# Side-chain variants of a nanobody modelled against FlaI

Target, the Vibrio flagellar rod protein FlaI (possibly one domain of it): MHLRSEFEQLLDVFCEVNHNMSDCLIQEEIDTEEITSLVDTREQLLQKLLQLISQNGQLASLDKWQNAIEETQAIAGLMQEKTNQIGLSLRKYQHGKRSVQQYRKFI

Starting binder, a nanobody of 119 residues: EVKLVESGGGLVQPGGSLRLSCAASGFTFRLYIMGWYRQTPGKQRDLVADILSPAFLTYGDSVKGRFTISRDNTKNTVYLQMNSLKPEDTAVYYCARTRRRGSPEGAYWGQGTQVTVSS

Structure prediction before any mutation:
Amino acid sequence: MHLRSEFEQLLDVFCEVNHNMSDCLIQEEIDTEEITSLVDTREQLLQKLLQLISQNGQLASLDKWQNAIEETQAIAGLMQEKTNQIGLSLRKYQHGKRSVQQYRKFI
Amino acid sequence: EVKLVESGGGLVQPGGSLRLSCAASGFTFRLYIMGWYRQTPGKQRDLVADILSPAFLTYGDSVKGRFTISRDNTKNTVYLQMNSLKPEDTAVYYCARTRRRGSPEGAYWGQGTQVTVSS
Repeated sequence: MHLRSEFEQLLDVFCEVNHNMSDCLIQEEIDTEEITSLVDTREQLLQKLLQLISQNGQLASLDKWQNAIEETQAIAGLMQEKTNQIGLSLRKYQHGKRSVQQYRKFI
Repeated sequence: EVKLVESGGGLVQPGGSLRLSCAASGFTFRLYIMGWYRQTPGKQRDLVADILSPAFLTYGDSVKGRFTISRDNTKNTVYLQMNSLKPEDTAVYYCARTRRRGSPEGAYWGQGTQVTVSS
């Protein structure tokens, strides 16, 4: 009934998680516990956001959603760059194949 | 340091109400799932409710419709409004910060607050 309001509330948190991940990843010494927790939050939000889009596909047309997806892809690149610096532990915090395929459905 | 402080427990008659509060500090509160778990002696801690936002929450089956979880991100506080209390709701109630909805894995716990529902 208030599907758009629910989507926008969760998307606000999703975007803020992305900003906090970016801030964490640009530090000289990356807090891996914080990154792990932020990845867990983001993964759960993403699954819920995609569920809402499956109920109303027009939600994927919102500018904020499209911008959030672009930012998420940029963060994935940054995590890959930092994985080479601090070893393999960050690879498990980047989205797996399943999450990337979900984004492709809506780009 | 993650710190969670519960308050609001007490003794109440069946059918009564209580409101639990949990003040949180040491982390970016609004980005984490917060929850209430309860435990009786000899049993595991059971999920009562958890919340990331009003659009992303869970209730245990036995409390659905009677309990309401909420949070105030400006006060770093999570609440549990408990109505229509029953003797079987008697337990120690723990505030938790958890990684995933519906799961105590990786949880940070408060010290707990006793809720007793008795005639």

The site was helical and combined nonpolar target residues (Leu10, Val13, Val17, Leu38, Leu45) with acidic ones (including Glu16, Asp23, Glu33, Glu34, Asp40) and neutral polar ones (Asn20, Ser37, Thr41, Gln44). All three binder loops, CDR1 to CDR3, reached it. Numbering is sequential along each chain and follows no antibody scheme.

All structures and binding effects were computed, and none was measured in an experiment. Each trial mutated the best binder so far, called the reference, and was compared with it.

## Trial 1: position 31

Mutating leucine 31 to phenylalanine seemed not to matter for predicted binding. In CDR1, both residues lay against target Glu16, Asn20 and Leu38 and made a backbone hydrogen bond to Thr41. The larger ring also reached target Val17, without evident benefit, so Leu31 stayed.

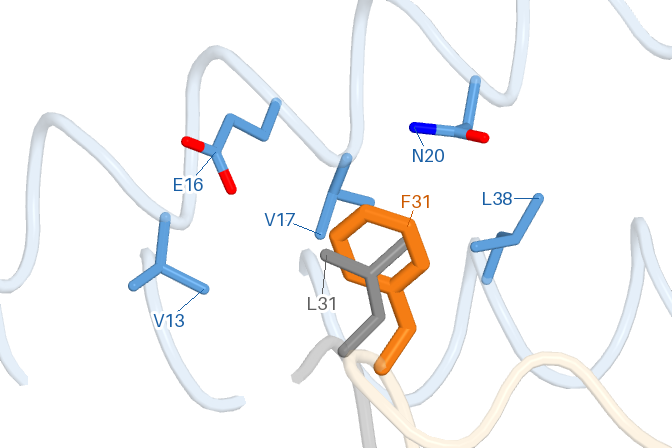
Leucine 31 to phenylalanine, with the old side chain gray, the new one orange, and target Val13, Glu16, Val17, Asn20 and Leu38 blue. Each close-up shows one of several predicted models, with close polar atoms joined by dashes; a bond that most other predictions lack is treated as absent in the text.

## Trial 2: positions 52 and 56

With leucine 52 to phenylalanine and phenylalanine 56 to tyrosine, the predicted advantage went to the variant, which became the reference. The binder shifted, and CDR2 position 52 moved from target Leu45 to Val13, Val17 and Thr41. Tyr56 kept target Leu10 but exchanged Gln44 and Lys48 for Leu45, also hydrogen bonding to that leucine's backbone.

In CDR1, Thr28 gained a hydrogen bond to target Glu34, and Arg30 traded its salt bridge with target Glu16 for a hydrogen bond to Asn20. A ring plausibly suited the valines, and tyrosine supplied a hydroxyl donor, but neither mutation was tested alone.

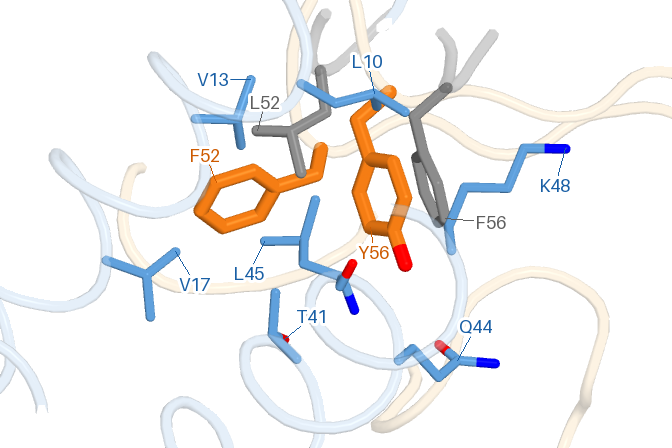
Leucine 52 to phenylalanine and phenylalanine 56 to tyrosine, with target Leu10, Val13, Val17, Thr41 and Leu45.

## Trial 3: position 56

Introduced into the reference, tyrosine 56 to leucine greatly impaired modelled binding and was rejected. Tyr56 had rested on target Leu10 and Leu45 and bonded to the Leu45 backbone, whereas Leu56 only grazed Leu45. The binder shifted and its Phe52 lost target Val17, suggesting that tyrosine helped seat this version of the binder.

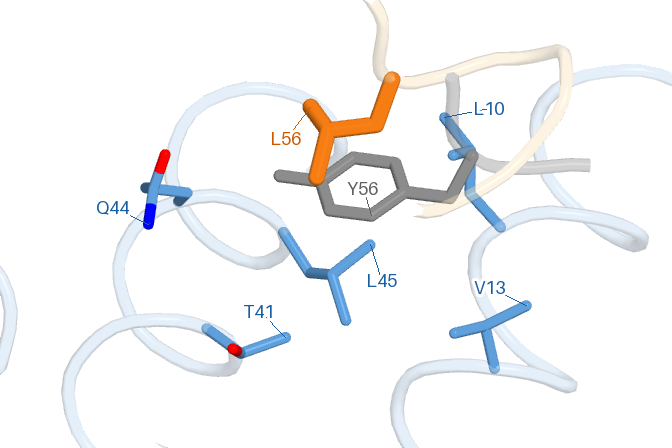
Tyrosine 56 to leucine, with target Leu10, Val13, Thr41, Gln44 and Leu45.

## Trial 4: positions 33 and 105

Isoleucine 33 to aspartate with glutamate 105 to histidine sharply lowered predicted affinity, and neither was kept. Ile33 in CDR1 had only brushed target Thr41, and Glu105 in CDR3 had no consistent partner. The variant could not be placed reliably on the target, a result those sparse contacts did not explain.

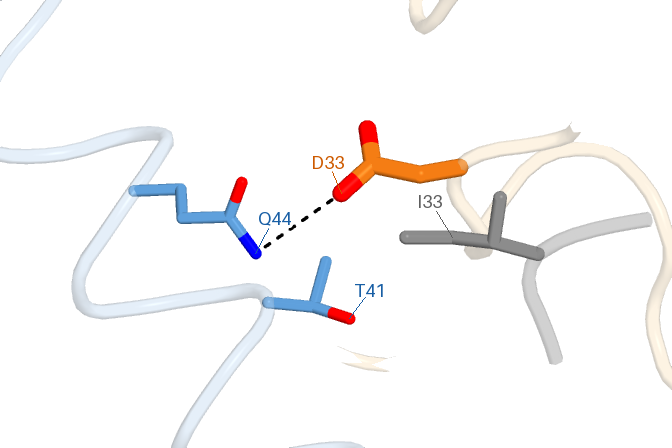
Isoleucine 33 to aspartate, with target Thr41 and Gln44.

## Trial 5: position 33

Isoleucine 33 to threonine was judged far worse for computed binding and was discarded. Again no dependable complex emerged. Threonine is branched like isoleucine but smaller and polar, so a nonpolar residue here may have supported the binder's loops, beyond its slight contact with target Thr41.

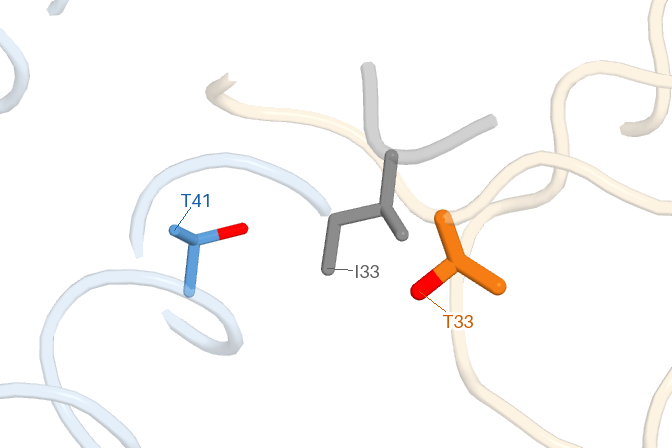
Isoleucine 33 to threonine, with target Thr41.

## Trial 6: positions 28 and 32

For threonine 28 to tyrosine with tyrosine 32 to threonine, the expectation was much weaker binding, and the reference stood. In CDR1, Thr28 had hydrogen bonded to target Glu34, while Tyr32 lay against Glu34 and Ser37. Exchanging the small and large side chains may have spoiled that fit, although the variant's placement was too uncertain to tell.

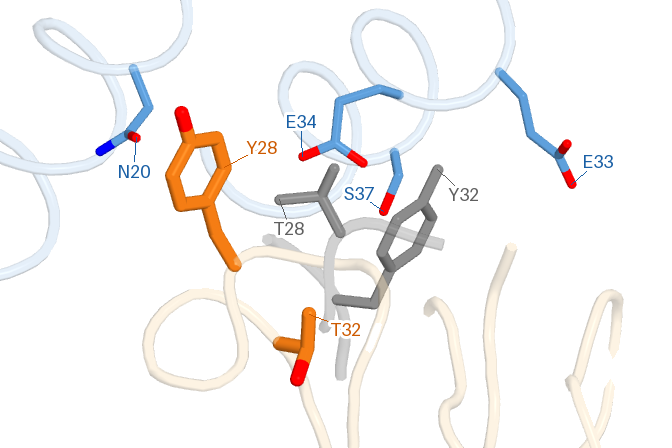
Threonine 28 to tyrosine and tyrosine 32 to threonine, with target Asn20, Glu33, Glu34 and Ser37.

## Trial 7: positions 31 and 56

Leucine 31 to serine with tyrosine 56 to leucine appeared to leave predicted binding about the same, so neither was adopted. Ser31 gave up target Asn20, stayed against Glu34 and Leu38, and added a hydrogen bond to Glu34. Leu56 met target Leu45 and Lys48, and binder Arg30 gained a salt bridge with target Asp23. Because Leu56 alone had fared far worse, serine apparently compensated, perhaps by suiting the nearby carboxylate better than leucine.

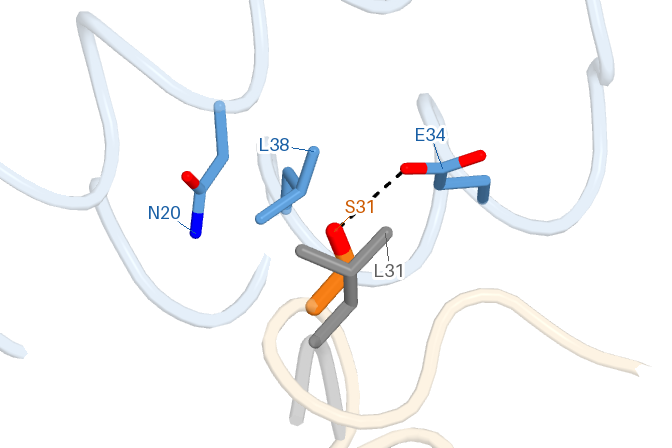
Leucine 31 to serine, with target Asn20, Glu34 and Leu38.

## Trial 8: positions 32 and 97

When tyrosine 32 to lysine and arginine 97 to asparagine were compared with the reference, the reference held a large predicted advantage. The pair removed the ring beside target Glu34 and Ser37 and a CDR3 salt bridge to target Glu33. Lysine offered a positive charge for this acidic patch, yet no reliable binding geometry resulted, and the two effects could not be separated.

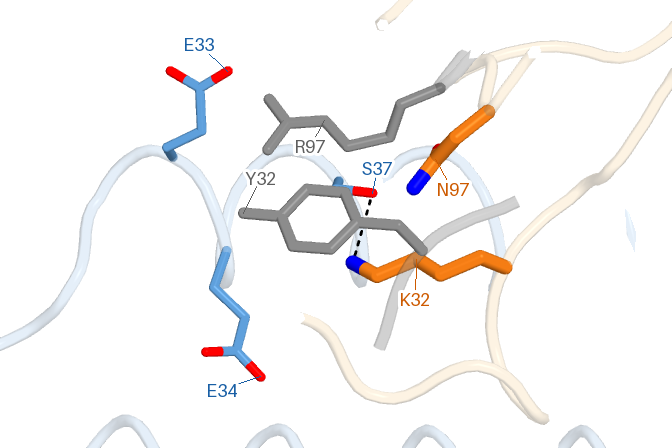
Tyrosine 32 to lysine and arginine 97 to asparagine, with target Glu33, Glu34 and Ser37.

## Trial 9: positions 56 and 100

Swapped into the reference, tyrosine 56 to arginine and arginine 100 to lysine severely weakened modelled binding and were dropped. Tyr56 had covered target Leu10 and Leu45, while Arg100 in CDR3 lay along target Asp40 and Gln44 and formed a salt bridge with Glu43. The new contacts were uncertain. A charge beside the leucines, lysine's shorter reach, or both could have been responsible.

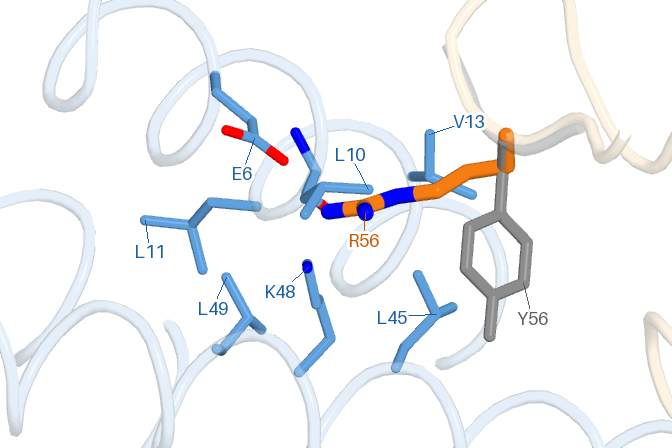
Tyrosine 56 to arginine, with the variant overlaid on the earlier pose, beside target Leu10, Val13, Leu45 and Lys48.

## Trial 10: positions 53 and 55

Serine 53 to leucine with alanine 55 to glutamine greatly reduced computed affinity, and the reference remained. These small CDR2 residues had skimmed the target around Val13. Their replacements also made only glancing contacts, Leu53 with target Leu10 and Val13, and Gln55 with Glu6. The binder moved, breaking the hydrogen bonds from its Thr28 and Arg30 to target Glu34 and Asn20, respectively. The added bulk may have displaced it.

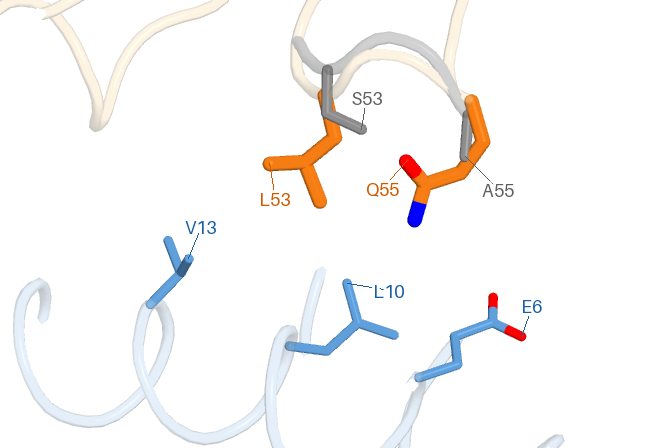
Serine 53 to leucine and alanine 55 to glutamine, with the old binder overlaid on the new pose, beside target Glu6, Leu10 and Val13.

## Trial 11: positions 97 and 105

Arginine 97 to tyrosine with glutamate 105 to asparagine was rated worse for predicted binding and set aside. Neither new CDR3 residue engaged the target steadily. Target Glu33 lost both its salt bridge with binder Arg97 and its hydrogen bond with binder Tyr108. The missing charge pair was a plausible cause, although position 105 could have contributed indirectly.

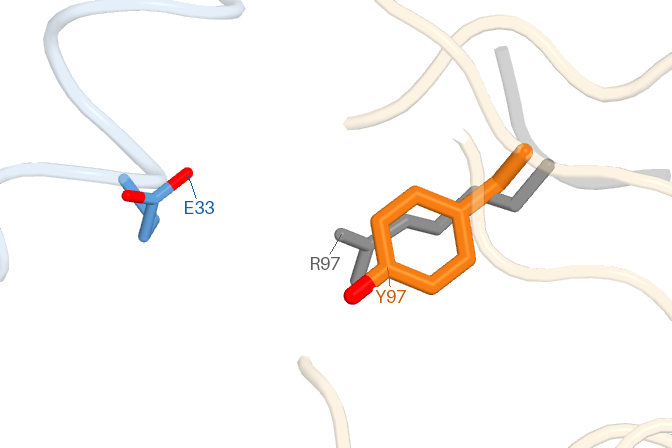
Arginine 97 to tyrosine, with target Glu33.

## Trial 12: positions 32 and 100

For tyrosine 32 to asparagine with arginine 100 to tyrosine, the prediction was far poorer binding, and both were rejected. The variant lacked the ring that had met target Glu34 and Ser37 and the charge that had paired with Glu43. Either loss could have mattered, and no trustworthy complex was obtained.

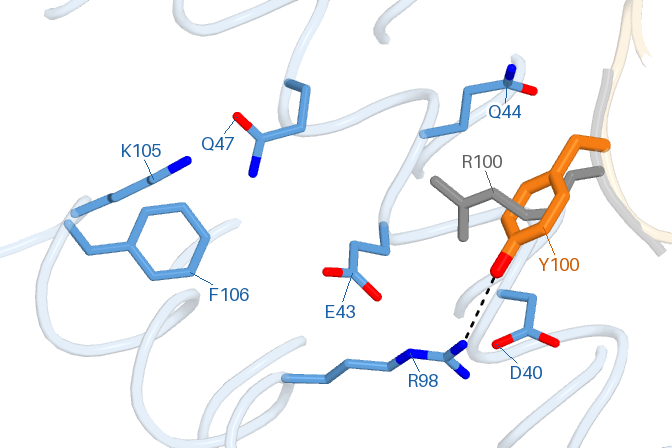
Arginine 100 to tyrosine, with target Asp40, Glu43, Gln44 and Gln47.

## Trial 13: positions 31 and 108

Leucine 31 to serine with tyrosine 108 to glutamate seemed to help modelled binding, and both entered the reference. As in trial 7, Ser31 gained a hydrogen bond to target Glu34, and binder Arg30 paired with target Asp23. Binder Phe52 also reached target Glu16, while Tyr56 lost its bond to the target Leu45 backbone.

In CDR3, Glu108 replaced a hydrogen bond to target Glu33 with a nearby like charge, which is normally unfavorable. Serine was therefore the more plausible contributor, but this trial did not isolate it.

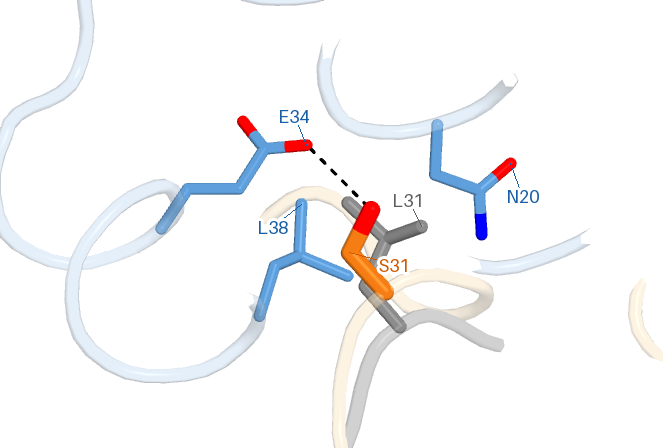
Leucine 31 to serine, with target Asn20, Glu34 and Leu38.

## Trial 14: position 55

Alanine 55 to serine tied with the reference in predicted binding, so alanine stayed. Ala55 had lightly touched target Val13, and serine added only a similar contact with Gln9. Binder Arg99 gained target Asp40 while binder Phe52 lost Thr41. This peripheral position apparently tolerated either small residue.

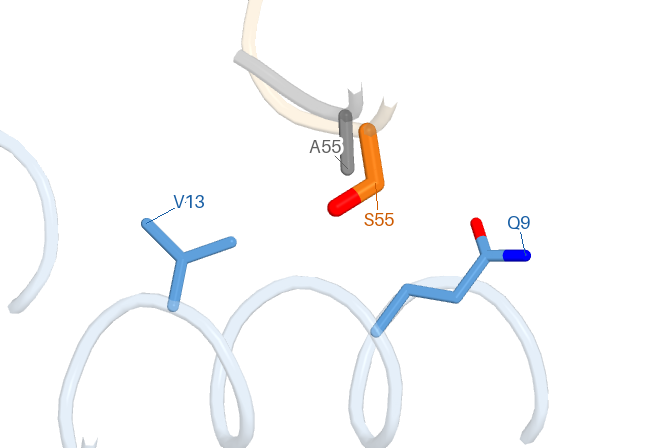
Alanine 55 to serine, with target Gln9 and Val13.

## Trial 15: positions 30 and 53

Placed in the reference, arginine 30 to glycine and serine 53 to glycine strongly impaired computed binding and were not retained. Gly30 bonded to target Asn20 through its backbone but lacked arginine's packing there and its salt bridge to Asp23. Gly53 lost faint contacts with target Val13 and Glu16. The missing charge and more flexible loops may both have contributed.

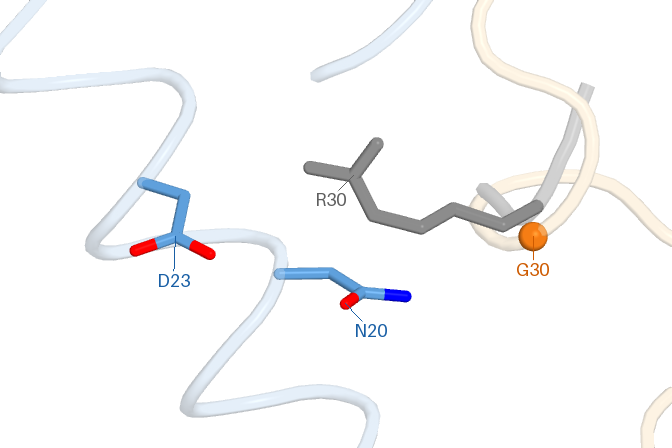
Arginine 30 to glycine, with target Asn20 and Asp23.

## Trial 16: position 101

Arginine 101 to leucine raised predicted affinity and was carried forward. Both residues hydrogen bonded to target Gln44 through the CDR3 backbone, but arginine also held a positive charge near target Lys48. Leucine probably relieved that repulsion. Nearby, binder Arg99 gained packing against target Asp40 and a hydrogen bond between its backbone and that of Thr41.

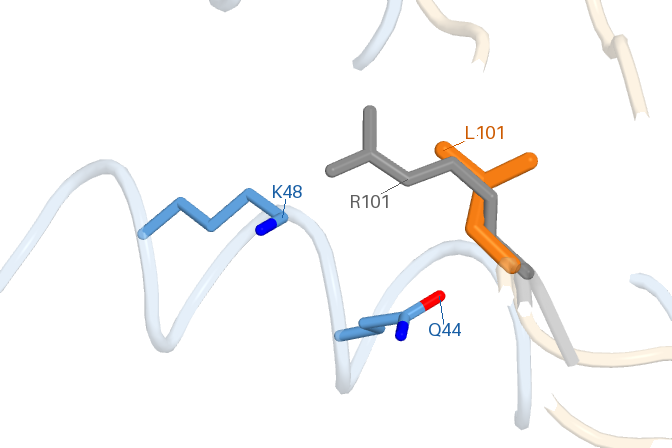
Arginine 101 to leucine, with target Gln44 and Lys48.

## Trial 17: position 32

Tyrosine 32 to arginine was judged much worse for modelled binding, and tyrosine remained. Tyr32 had lain against target Glu34 and Ser37 and bonded to the Glu34 backbone. Arg32 touched and hydrogen bonded to Ser37 only, and binder Arg99 lost contacts with target Ser37, Asp40 and Thr41. Consistent with the earlier replacements here, tyrosine's shape appeared more useful than a complementary charge.

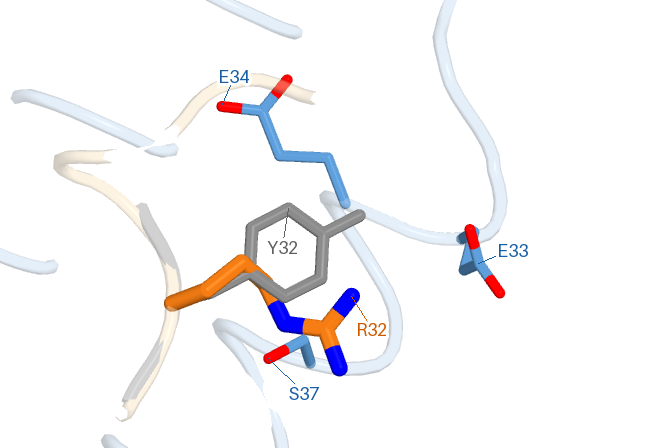
Tyrosine 32 to arginine, with target Glu33, Glu34 and Ser37.

## Trial 18: positions 33 and 53

For isoleucine 33 to aspartate with serine 53 to methionine, weaker binding was expected, and the reference was kept. Both positions had made only marginal contact. Asp33 now hydrogen bonded to target Thr41, and Met53 settled against Val13 and Glu16. However, binder Phe52 lost target Glu16, and binder Arg99 lost the contacts gained in trial 16. The new interactions may have come at their neighbors' expense.

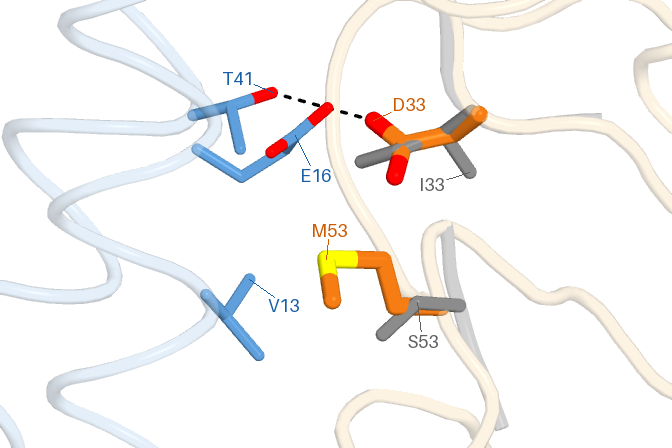
Isoleucine 33 to aspartate and serine 53 to methionine, with target Val13, Glu16 and Thr41.

## The final design

The best design came from trial 16 and was predicted to bind far better than the start. It carried leucine 31 to serine, leucine 52 to phenylalanine, phenylalanine 56 to tyrosine, arginine 101 to leucine and tyrosine 108 to glutamate. Its interface was modelled with confidence.

Final sequence: EVKLVESGGGLVQPGGSLRLSCAASGFTFRSYIMGWYRQTPGKQRDLVADIFSPAYLTYGDSVKGRFTISRDNTKNTVYLQMNSLKPEDTAVYYCARTRRLGSPEGAEWGQGTQVTVSS

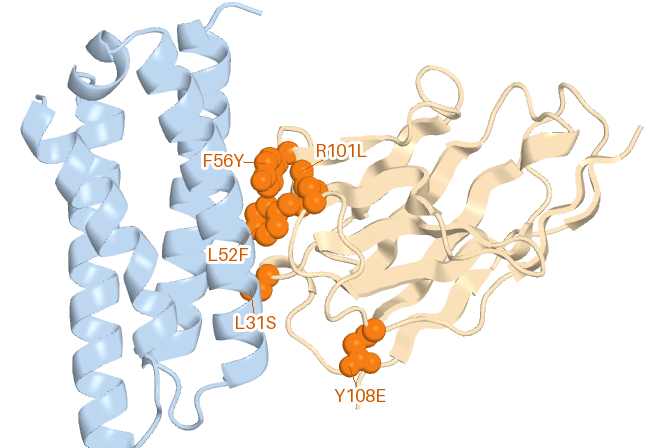
The final complex, with the target pale blue, the binder pale orange and side chains that differ from the start as orange spheres.

## What the predictions favored

On the target's nonpolar patch, the predictions favored aromatic CDR2 residues: Phe52 over target Val13 and Val17, and Tyr56 over Leu10 and Leu45, with a hydrogen bond to Gln44. Around target Glu34, they favored small hydroxyl side chains at binder positions 28 and 31 and tyrosine at 32. Binder arginines at 30, 97 and 99 paired with target Asp23, Glu33 and Asp40, respectively, and binder Arg100 lay along Asp40 and Gln44. Near target Lys48, uncharged leucine was preferred at binder position 101.

The predictions argued against replacing binder Tyr32, making position 33 polar, enlarging 53 and 55 together, or removing the arginines at 30, 97 and 100. Several of these preferences rested on paired mutations, and Glu108 was retained without separate evidence of benefit. Overall, the favored designs matched each side chain to its immediate neighbors, and extra contacts alone did not ensure stronger predicted binding.